Mutating a Minibinder Against a Bacillaceae Beta-Lactamase

The binder covered a mostly helical surface of a beta-lactamase from Bacillaceae. Positively charged side chains lay along this surface, with a small alanine and a glycine among them. The binder, a miniprotein of 63 residues, met it with two helices and the loop between them. All structures and binding changes described here came from computational prediction, not from measurement.

Target sequence: MTRLDTEIKKLSIPTPYAVGDVNVYVIKGEALTLVDAGPRTHEGKEVLEKSLRDLGLLISDFDQIVLTHHHPDHAGGIDFFPEQAIVFGHAYNQRWLELTAEFRAELDQFYLNIGKELGVPEEKAASMNNYRGSGGYISKRTVQSYLKEGDEIPGLFGWQVIETPGHAQSHISLFRERDGVMIGGDHLLNKISPNPILEPPFSPAESRPEPLNQYNNSLRKWLEVPISLTLTGHGGDISETRKLIRHNLARQHGRAMRVKQMLEAKSQTGFEICKQLFPKVYHRELGLTISETVGQLDYLEGLGEIKKEDQNGIYMYSVHS

Starting binder sequence: MGGYDFDPAERELLKEIAEFVEMQKDLMMKSEITYAIQFMFKTELGKDISYQLGREIAEYFLQ

The predicted pose of the binder on its target:
């Protein structure tokens, strides 16, 4: 029977995160493949094993794992698989999976510097690095074989890799052209918009990423593609993917233009904007709300609508005209 | 929206805008929705509409 490779099975794996369960996908191609692996938790492993047994499968049966991105709820479970299961993913996963002491120090310094530039009080800057709480859920394995834009996935006939950075720089989506199915990880979610998260540049020679602008560019890749179904990293499937993309782009533009209004009223810091955008939550979620705020500022700056001036290491934003 | 005569393409976009507004009404400020409507006219139809018209459309669907 030649249709065995068309069956995709969603497994829902519990996580300790507020977003809830993560979806991982079993694909029976030339290679038995898992897309994402869940968190490195006892409950996650138990549910993964049970769900696989219900399909007549064991963890040891898998030939390969494909990571959509490095976040612990997607990548952490690769540790549960024997070494013969080859881990594929974008090269940008590696620094997060290895999480060396050097990279952790670089990450801490990056958020301290961003916090200072945005006018975040020094006593709050440490809370911007949410990754510090992920240590117990992070895999000890790494990506063994790199994937990039346009690659075919070994052992999965008809699937190709589309780079979709924004939520994470490491983020890839998988697309099957013959029927228009996308496995999008956290690029697109049905009920919520994924946060485009600030990360340090990959190379010292580069400016920091602009995650909202990257995210919007990634979304635009799909507007000319006949997607029939998007299988997500959390929650339900998306059947009207292009409509959701148009709505997400419109909503993000609307928020950015409100930020421009705030700057029309007066020049101010990114932290001052963040407090106006997220008055009820910024205390609890400073890293995420700052990432969202910087995204709006990057978007407006890219449109030529605002400018910034460095005043003793703190950026003051203002409208041009 | 009184007095503005929408063509067929604009009327079709307004159906999508109605869905958008319903999904966003508890999540976005009215000004944000207004700007998003202007963006949708520009990106989907290549048309620049005024802020005032965008706000009238937003208010129509928010009620």
């Amino acid at each position: 029977m030649t249709r065995l490779d068309t069956e995709i099975k969603k497994l829902s794996i519990p996580t300790p995160y507020a977003v809830g369960d993560v979806n991982v996908y079993v694909i029976k191609g030339e290679a038995l493949t898992l897309v994402d692996a869940g968190p490195r938790t006892h409950e996650g492993k138990e549910v993964l094993e049970k769900s696989l047994r219900d399909l007549g499968l064991l963890i040891s049966d898998f030939d390969q794992i494909v990571l959509t991105h490095h976040h612990p709820d997607h990548a952490g479970g690769i540790d549960f698989f024997p070494e013969q299961a080859i881990v594929f993913g974008h090269a940008y996963n590696q620094r997060w999976l290895e999480l060396t002491a050097e990279f952790r120090a670089e990450l801490d310094q990056f958020y301290l510097n961003i916090g200072k530039e945005l006018g975040v009080p020094e006593e709050k800057a440490a809370s911007m690095n949410n990754y510090r709480g992920s240590g117990g859920y992070i895999s000890k394995r790494t990506v063994q074989s790199y994937l990039k834009e346009g690659d075919e996935i070994p052992g999965l006939f008809g699937w190709q890799v589309i780079e979709t950075p924004g939520h994470a720089q490491s983020h890839i989506s998988l697309f099957r052209e013959r029927d228009g199915v996308m496995i999008g990880g956290d690029h697109l979610l049905n009920k919520i918009s994924p946060n485009p998260i600030l990360e340090p540049p990959f190379s010292p020679a580069e400016s920091r990423p602009e995650p909202l602008n990257q995210y919007n560019n990634s979304l635009r890749k799909w507007l000319e593609v006949p997607i029939s179904l998007t299988l997500t990293g959390h929650g339900g499937d998306i059947s009207e993917t292009r409509k959701l993309i148009r709505h997400n782009l419109a909503r993000q533009h609307g928020r950015a233009m409100r930020v421009k209004q705030m700057l029309e009223a007066k020049s101010q810091t990114g932290f001052e904007i963040c407090k106006q955008l997220f008055p009820k939550v910024y205390h609890r979620e400073l890293g995420l709300t700052i990432s969202e705020t910087v995204g709006q500022l990057d978007y407006l700056e890219g449109l030529g609508e605002i400018k910034k001036e460095d005043q003793n290491g703190i950026y003051m934003y203002s409208v041009h005209s | 929206m009184g007095g503005y005569d929408f063509d067929p393409a604009e009327r079709e976009l307004l159906k999508e805008i109605a869905e958008f507004v319903e999904m966003q009404k508890d999540l976005m400020m009215k000004s944000e929705i207004t700007y998003a409507i202007q963006f949708m006219f520009k990106t989907e139809l290549g048309k620049d509409i005024s802020y005032q018209l965008g706000r009238e459309i937003a208010e129509y669907f928010l009620q």

In the starting model, the binder's first helix placed E16 and E19 against the target's R246 and K243, while F20 and Q24 reached R251. The second helix laid E32, Y35, A36, F39 and M40 over the target from L249 to R258, and its E44 paired with R246.

Trial 1. F20->R, Y35->T and A36->G together were a large predicted loss for binding. The variant could not be placed reliably on the target. In the starting binder, F20 had rested on the target's H247, A250 and R251, Y35 on G254, M257 and R258, and A36 on A250. The mutations brought positive charge to an already basic patch, removed aromatic surface and introduced a glycine that could loosen the second helix. Any of these might have contributed.

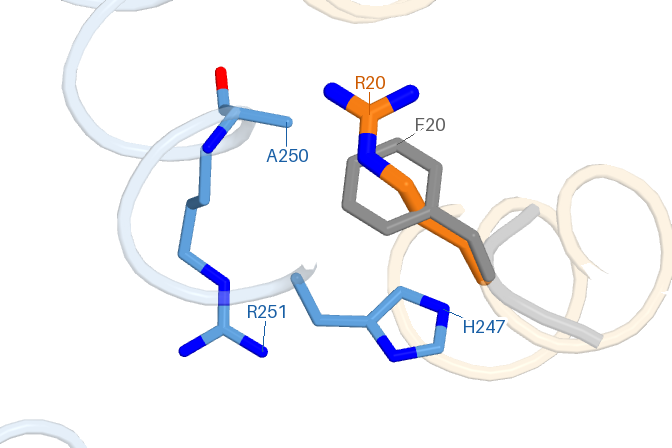
F20->R beside the target's H247, A250 and R251, with the old side chain in gray, the new one in orange and target residues in blue. Throughout, dashed lines are the polar contacts of just the one model drawn; the discussion ignores those that don't recur across predictions.

Trial 2. Relative to the best design so far, M28->W, A36->R and F39->M were predicted to make a much poorer binder. No dependable bound structure emerged. The loop residue M28 had leaned on the target's R251, and F39 had covered L249, A250 and H253. Since A36 sat directly against the target's A250, a long arginine probably had little room there, although the accompanying mutations prevented a firm assignment.

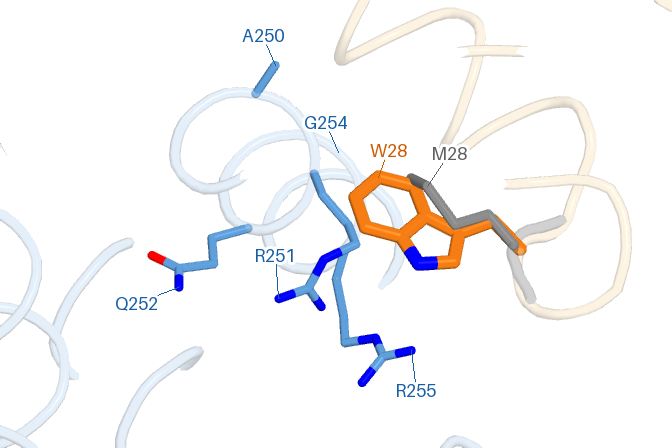
M28->W, overlaid on the earlier design's pose, near the target's R251, G254 and R255.

Trial 3. The model estimated that Y35->V, F39->L and E44->K greatly diminished binding. The variant's position on the target was uncertain. Both aromatic residues on the binding face of the second helix had become smaller aliphatic ones, which would cover less surface. Lysine at position 44 also put a like charge where glutamate had formed a salt bridge with the target's R246.

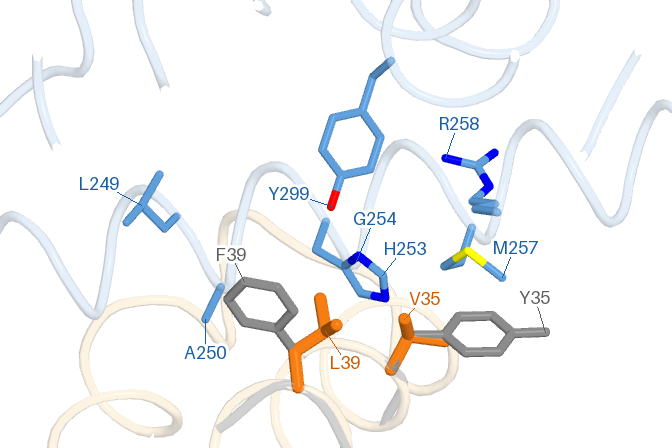
Y35->V and F39->L, overlaid on the earlier design's pose, with the target's L249, A250, H253, M257 and R258.

Trial 4. In this binder, E19->V, E32->V and Y35->R sharply reduced predicted binding. There was again no trustworthy model of the complex. E19 had paired with the target's K243, while E32 had lain along G254, R255 and R258 and formed a salt bridge with R258. Valine could supply neither charge, and the new arginine at position 35 might have been repelled by R258.

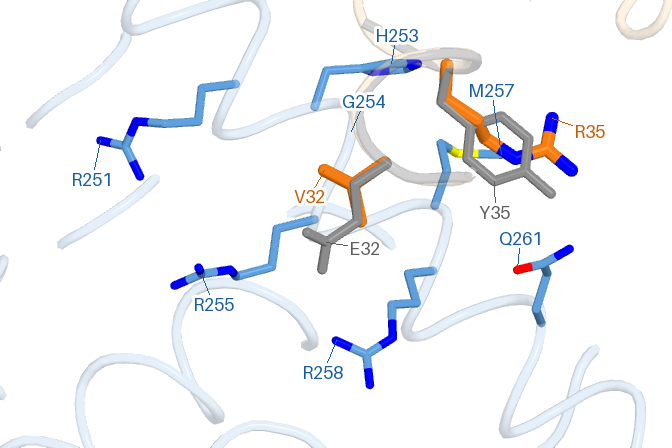
E32->V and Y35->R, overlaid on the earlier design's pose, with the target's G254, R255, M257 and R258.

Trial 5. The variant carrying E16->D, E32->Q and F39->Y behaved in the model as a severely compromised binder. On the first helix, the shorter D16 still hydrogen-bonded to the target's H247, but lost the salt bridge to R246 and the contact with K243. Q32 kept the packing of glutamate without its salt bridge to R258, and Y39 touched the same residues as phenylalanine. The lost charge pairs offered the likeliest explanation, suggesting that even conservative substitutions mattered when they altered reach or charge.

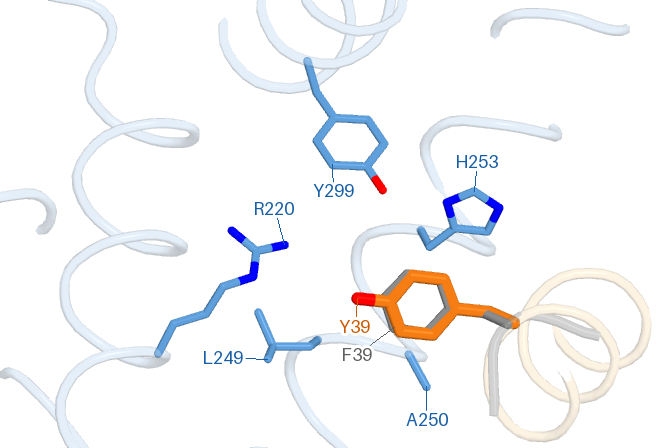
F39->Y beside the target's L249, A250 and H253.

Trial 6. E19->I, F20->Y and L27->F amounted to a large loss in predicted binding. I19 gave up the salt bridge with the target's K243 and found no lasting contact. Y20 stayed on H247 but left A250 and R251. In the loop, L27 had only grazed R255, and F27 made no consistent contact. The binder's Q24 gained a hydrogen bond to R251, which apparently did not offset the weakened hold elsewhere on the first helix. The starting design remained the best so far.

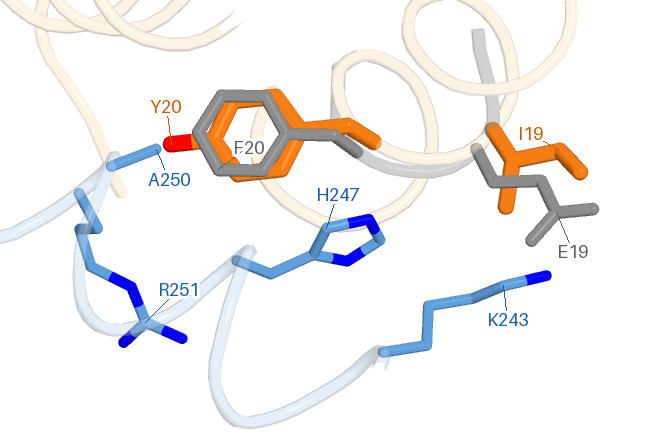
F20->Y and E19->I with the target's K243, H247, A250 and R251.

Trial 7. Compared with the best design so far, L27->S, M29->Q and Y35->W made a better predicted binder. In the loop, S27 brushed the target's R255 as leucine had, and Q29 took over methionine's contact with R258. W35 retained M257 and R258, left G254 and extended to Q261. Its broad indole ring plausibly suited the methionine and the long arginine side chain, while polar residues may have suited the loop. No mutation could be credited alone, and all three were carried forward.

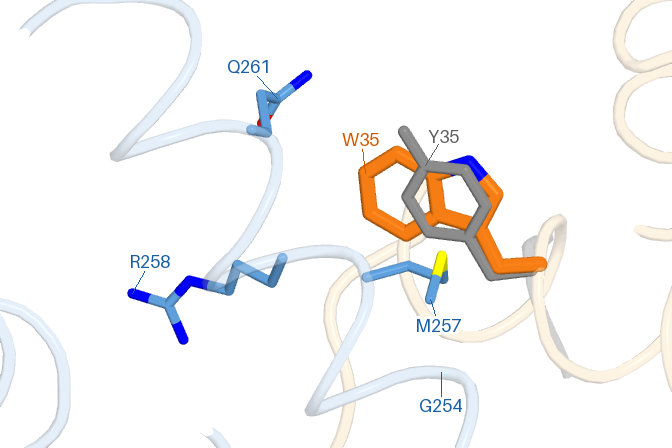
Y35->W with the target's G254, M257, R258 and Q261.

Trial 8. Starting from this updated design, F20->L, Q24->H and A36->G were estimated to diminish binding greatly. L20 reached only the target's H247, losing A250 and R251, whereas H24 remained against R251. G36, lacking alanine's methyl group, made only glancing contact with A250 and G254. Although the binder's E19 settled against K243, the thinner packing around A250 was a probable cause of the decline.

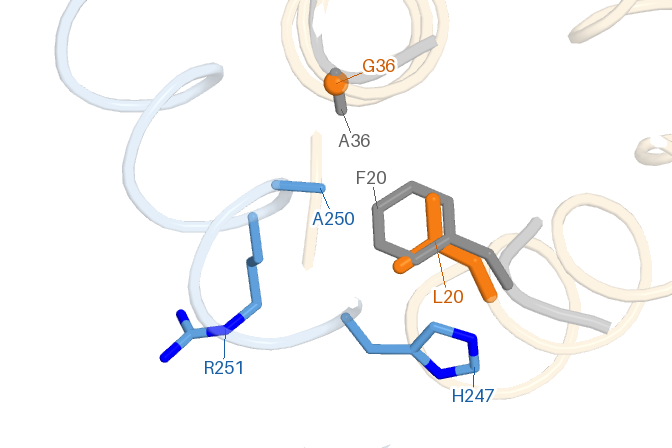
F20->L and A36->G with the target's H247, A250 and R251.

Trial 9. In this binder, E19->Q, F20->Y and E44->Q strongly reduced modelled binding. Q19 exchanged the salt bridge to the target's K243 for a hydrogen bond. Y20 lay on H247 and R251 and hydrogen-bonded to the backbone of R251, but no longer touched A250. Q44 stayed against R246 without the former salt bridge. As in trial 6, tyrosine at position 20 came with loss of the charge at position 19, so their effects could not be separated.

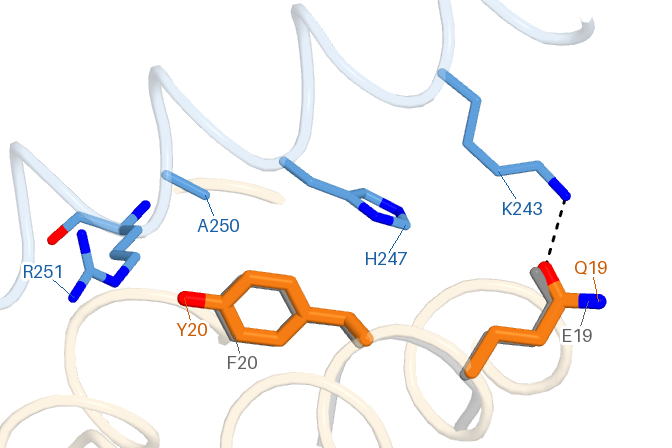
F20->Y and E19->Q with the target's K243, H247, A250 and R251.

Trial 10. The variant with S27->N, M28->L and E32->R behaved as a badly compromised binder in the prediction. It had no well-defined placement on the target. S27 had been marginal to the interface, and M28 had rested on the target's R251. The most suspect mutation was the charge reversal at position 32, which replaced the partner of R258 with an arginine facing both R255 and R258.

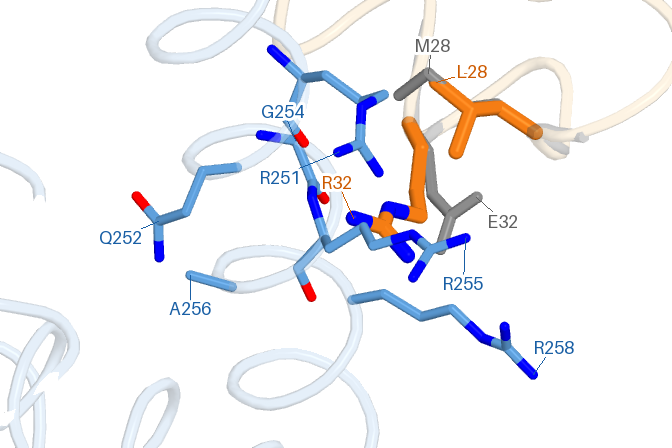
E32->R and M28->L, overlaid on the earlier design's pose, with the target's R251, R255 and R258.

Trial 11. Q24->D, S31->N and E44->Q were a predicted gain for binding. D24 kept its contact with the target's R251 and added a salt bridge to it. On the second helix, S31 had had no regular partner, but N31 hydrogen-bonded to Q261. These new polar interactions probably outweighed any cost of Q44, which lay against R246 without a salt bridge. That charge pair thus appeared dispensable here, shifting suspicion for trial 9 toward positions 19 and 20. All three mutations were carried forward.

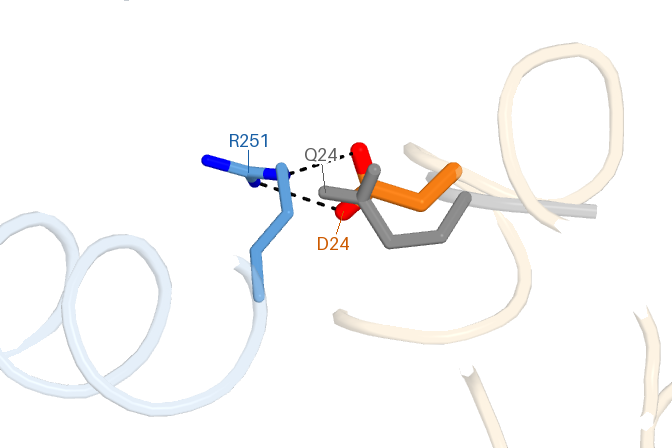
Q24->D beside the target's R251.

Trial 12. Against the new best design so far, D24->N, E32->Y and F39->L were predicted to give a far poorer binder. The bound arrangement could not be modelled with confidence. The first two mutations removed the acids paired with the target's R251 and R258, and the third took away the ring over L249, A250 and H253. Neutral glutamine had served at position 24 in earlier designs, so positions 32 and 39 seemed the likelier sources of so large a loss.

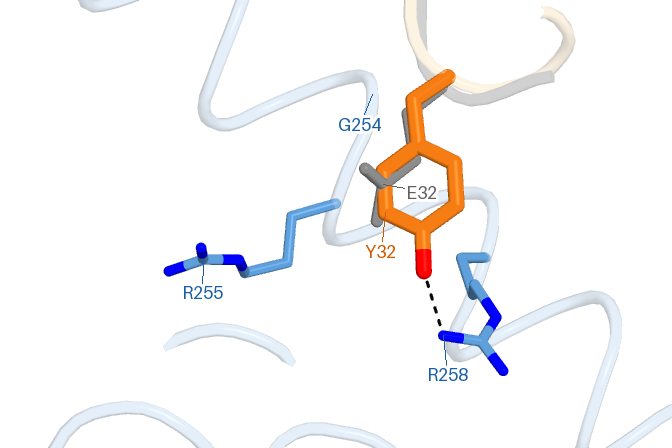
E32->Y with the target's G254, R255 and R258.

Trial 13. By the model's estimate, E16->N, A36->I and Q44->N diminished binding severely. N16 only skimmed the target's K243 and H247, losing both the salt bridge to R246 and the hydrogen bond to H247. N44 hydrogen-bonded to R246, and I36 touched G254 as well as A250. Farther away, the binder's D24 and M28 lost their packing on R251, and Q29 its packing on R258. The bulkier isoleucine may have wedged the surfaces apart, though the weakened anchor at position 16 could also have shifted the binder.

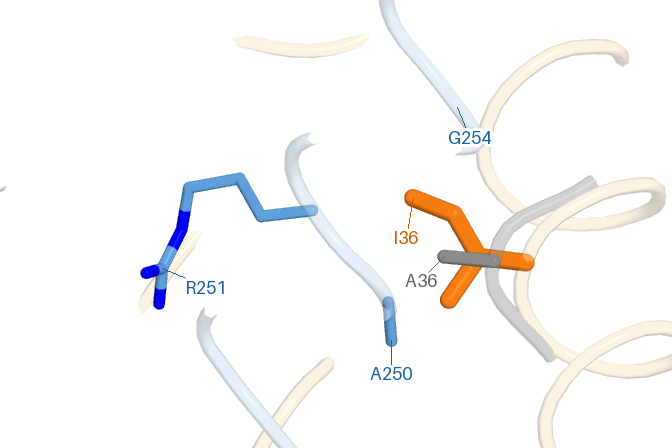
A36->I with the target's A250, R251 and G254.

Trial 14. In this binder, N31->Q, E32->H and F39->I greatly reduced expected binding. No reliable complex was obtained, so it was unclear whether the longer Q31 could keep the hydrogen bond to the target's Q261. Histidine offered no negative charge to R258, and the branched isoleucine was probably a poor substitute for a flat ring against H253.

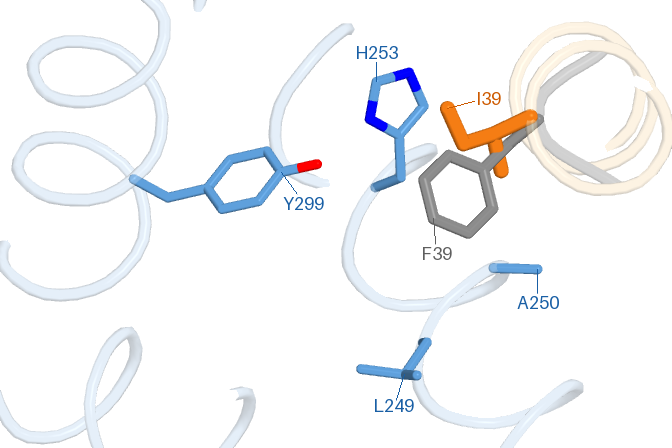
F39->I with the target's L249, A250 and H253.

Trial 15. The variant carrying E16->L, E32->L and F39->L was modelled as a heavily compromised binder. It too lacked a convincing placement. Leucine could not reproduce the salt bridges of E16 and E32 to the target's R246 and R258, and it offered less surface than F39 to L249, A250 and H253. Hydrophobicity alone seemed insufficient on this charged surface.

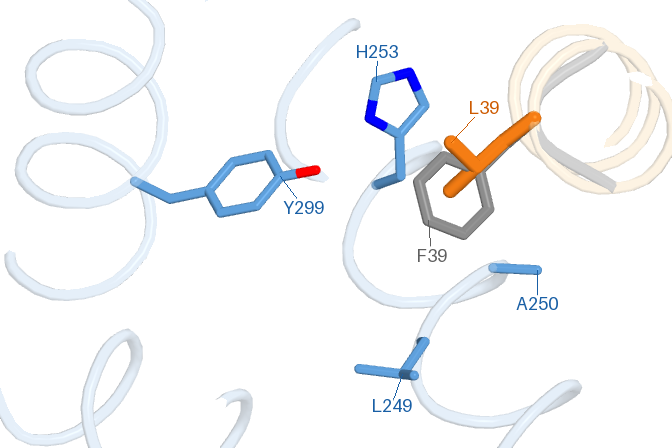
F39->L, overlaid on the earlier design's pose, with the target's L249, A250 and H253.

The best design overall was that of trial 11, which combined Q24->D, L27->S, M29->Q, S31->N, Y35->W and E44->Q. It was predicted to bind far better than the starting design, and its interface was modelled with confidence. In this final model, Q29 also hydrogen-bonded to the target's R258, and S27 made a backbone hydrogen bond with R255.

Final binder sequence: MGGYDFDPAERELLKEIAEFVEMDKDSMQKNEITWAIQFMFKTQLGKDISYQLGREIAEYFLQ

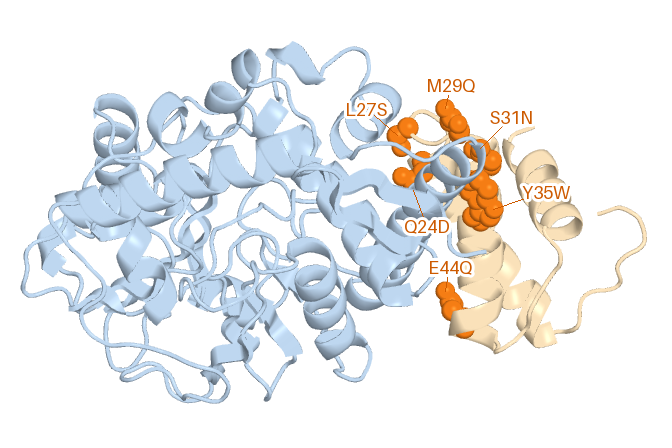
The final complex, with the target in pale blue, the binder in pale orange and side chains that differ from the start as orange spheres.

Because mutations always came in groups, the preferences at individual positions remained inferences. The predictions favored acidic binder residues facing the target's basic ones: E16 at R246 and H247, E19 at K243 (despite the nearby target E240), D24 at R251 and E32 at R258. Among these they favored aromatic packing, with F20 on H247 and R251, F39 over L249, A250 and H253, and W35 across M257, R258 and Q261. Alanine suited position 36, close against A250, and neutral polar residues suited positions 27, 29, 31 and 44. The predictions disfavored variants that added positive charge, shortened or neutralized E16, removed the charge of E19 or E32, replaced the aromatic rings with smaller side chains or either phenylalanine with tyrosine, or put glycine or a bulky residue at position 36.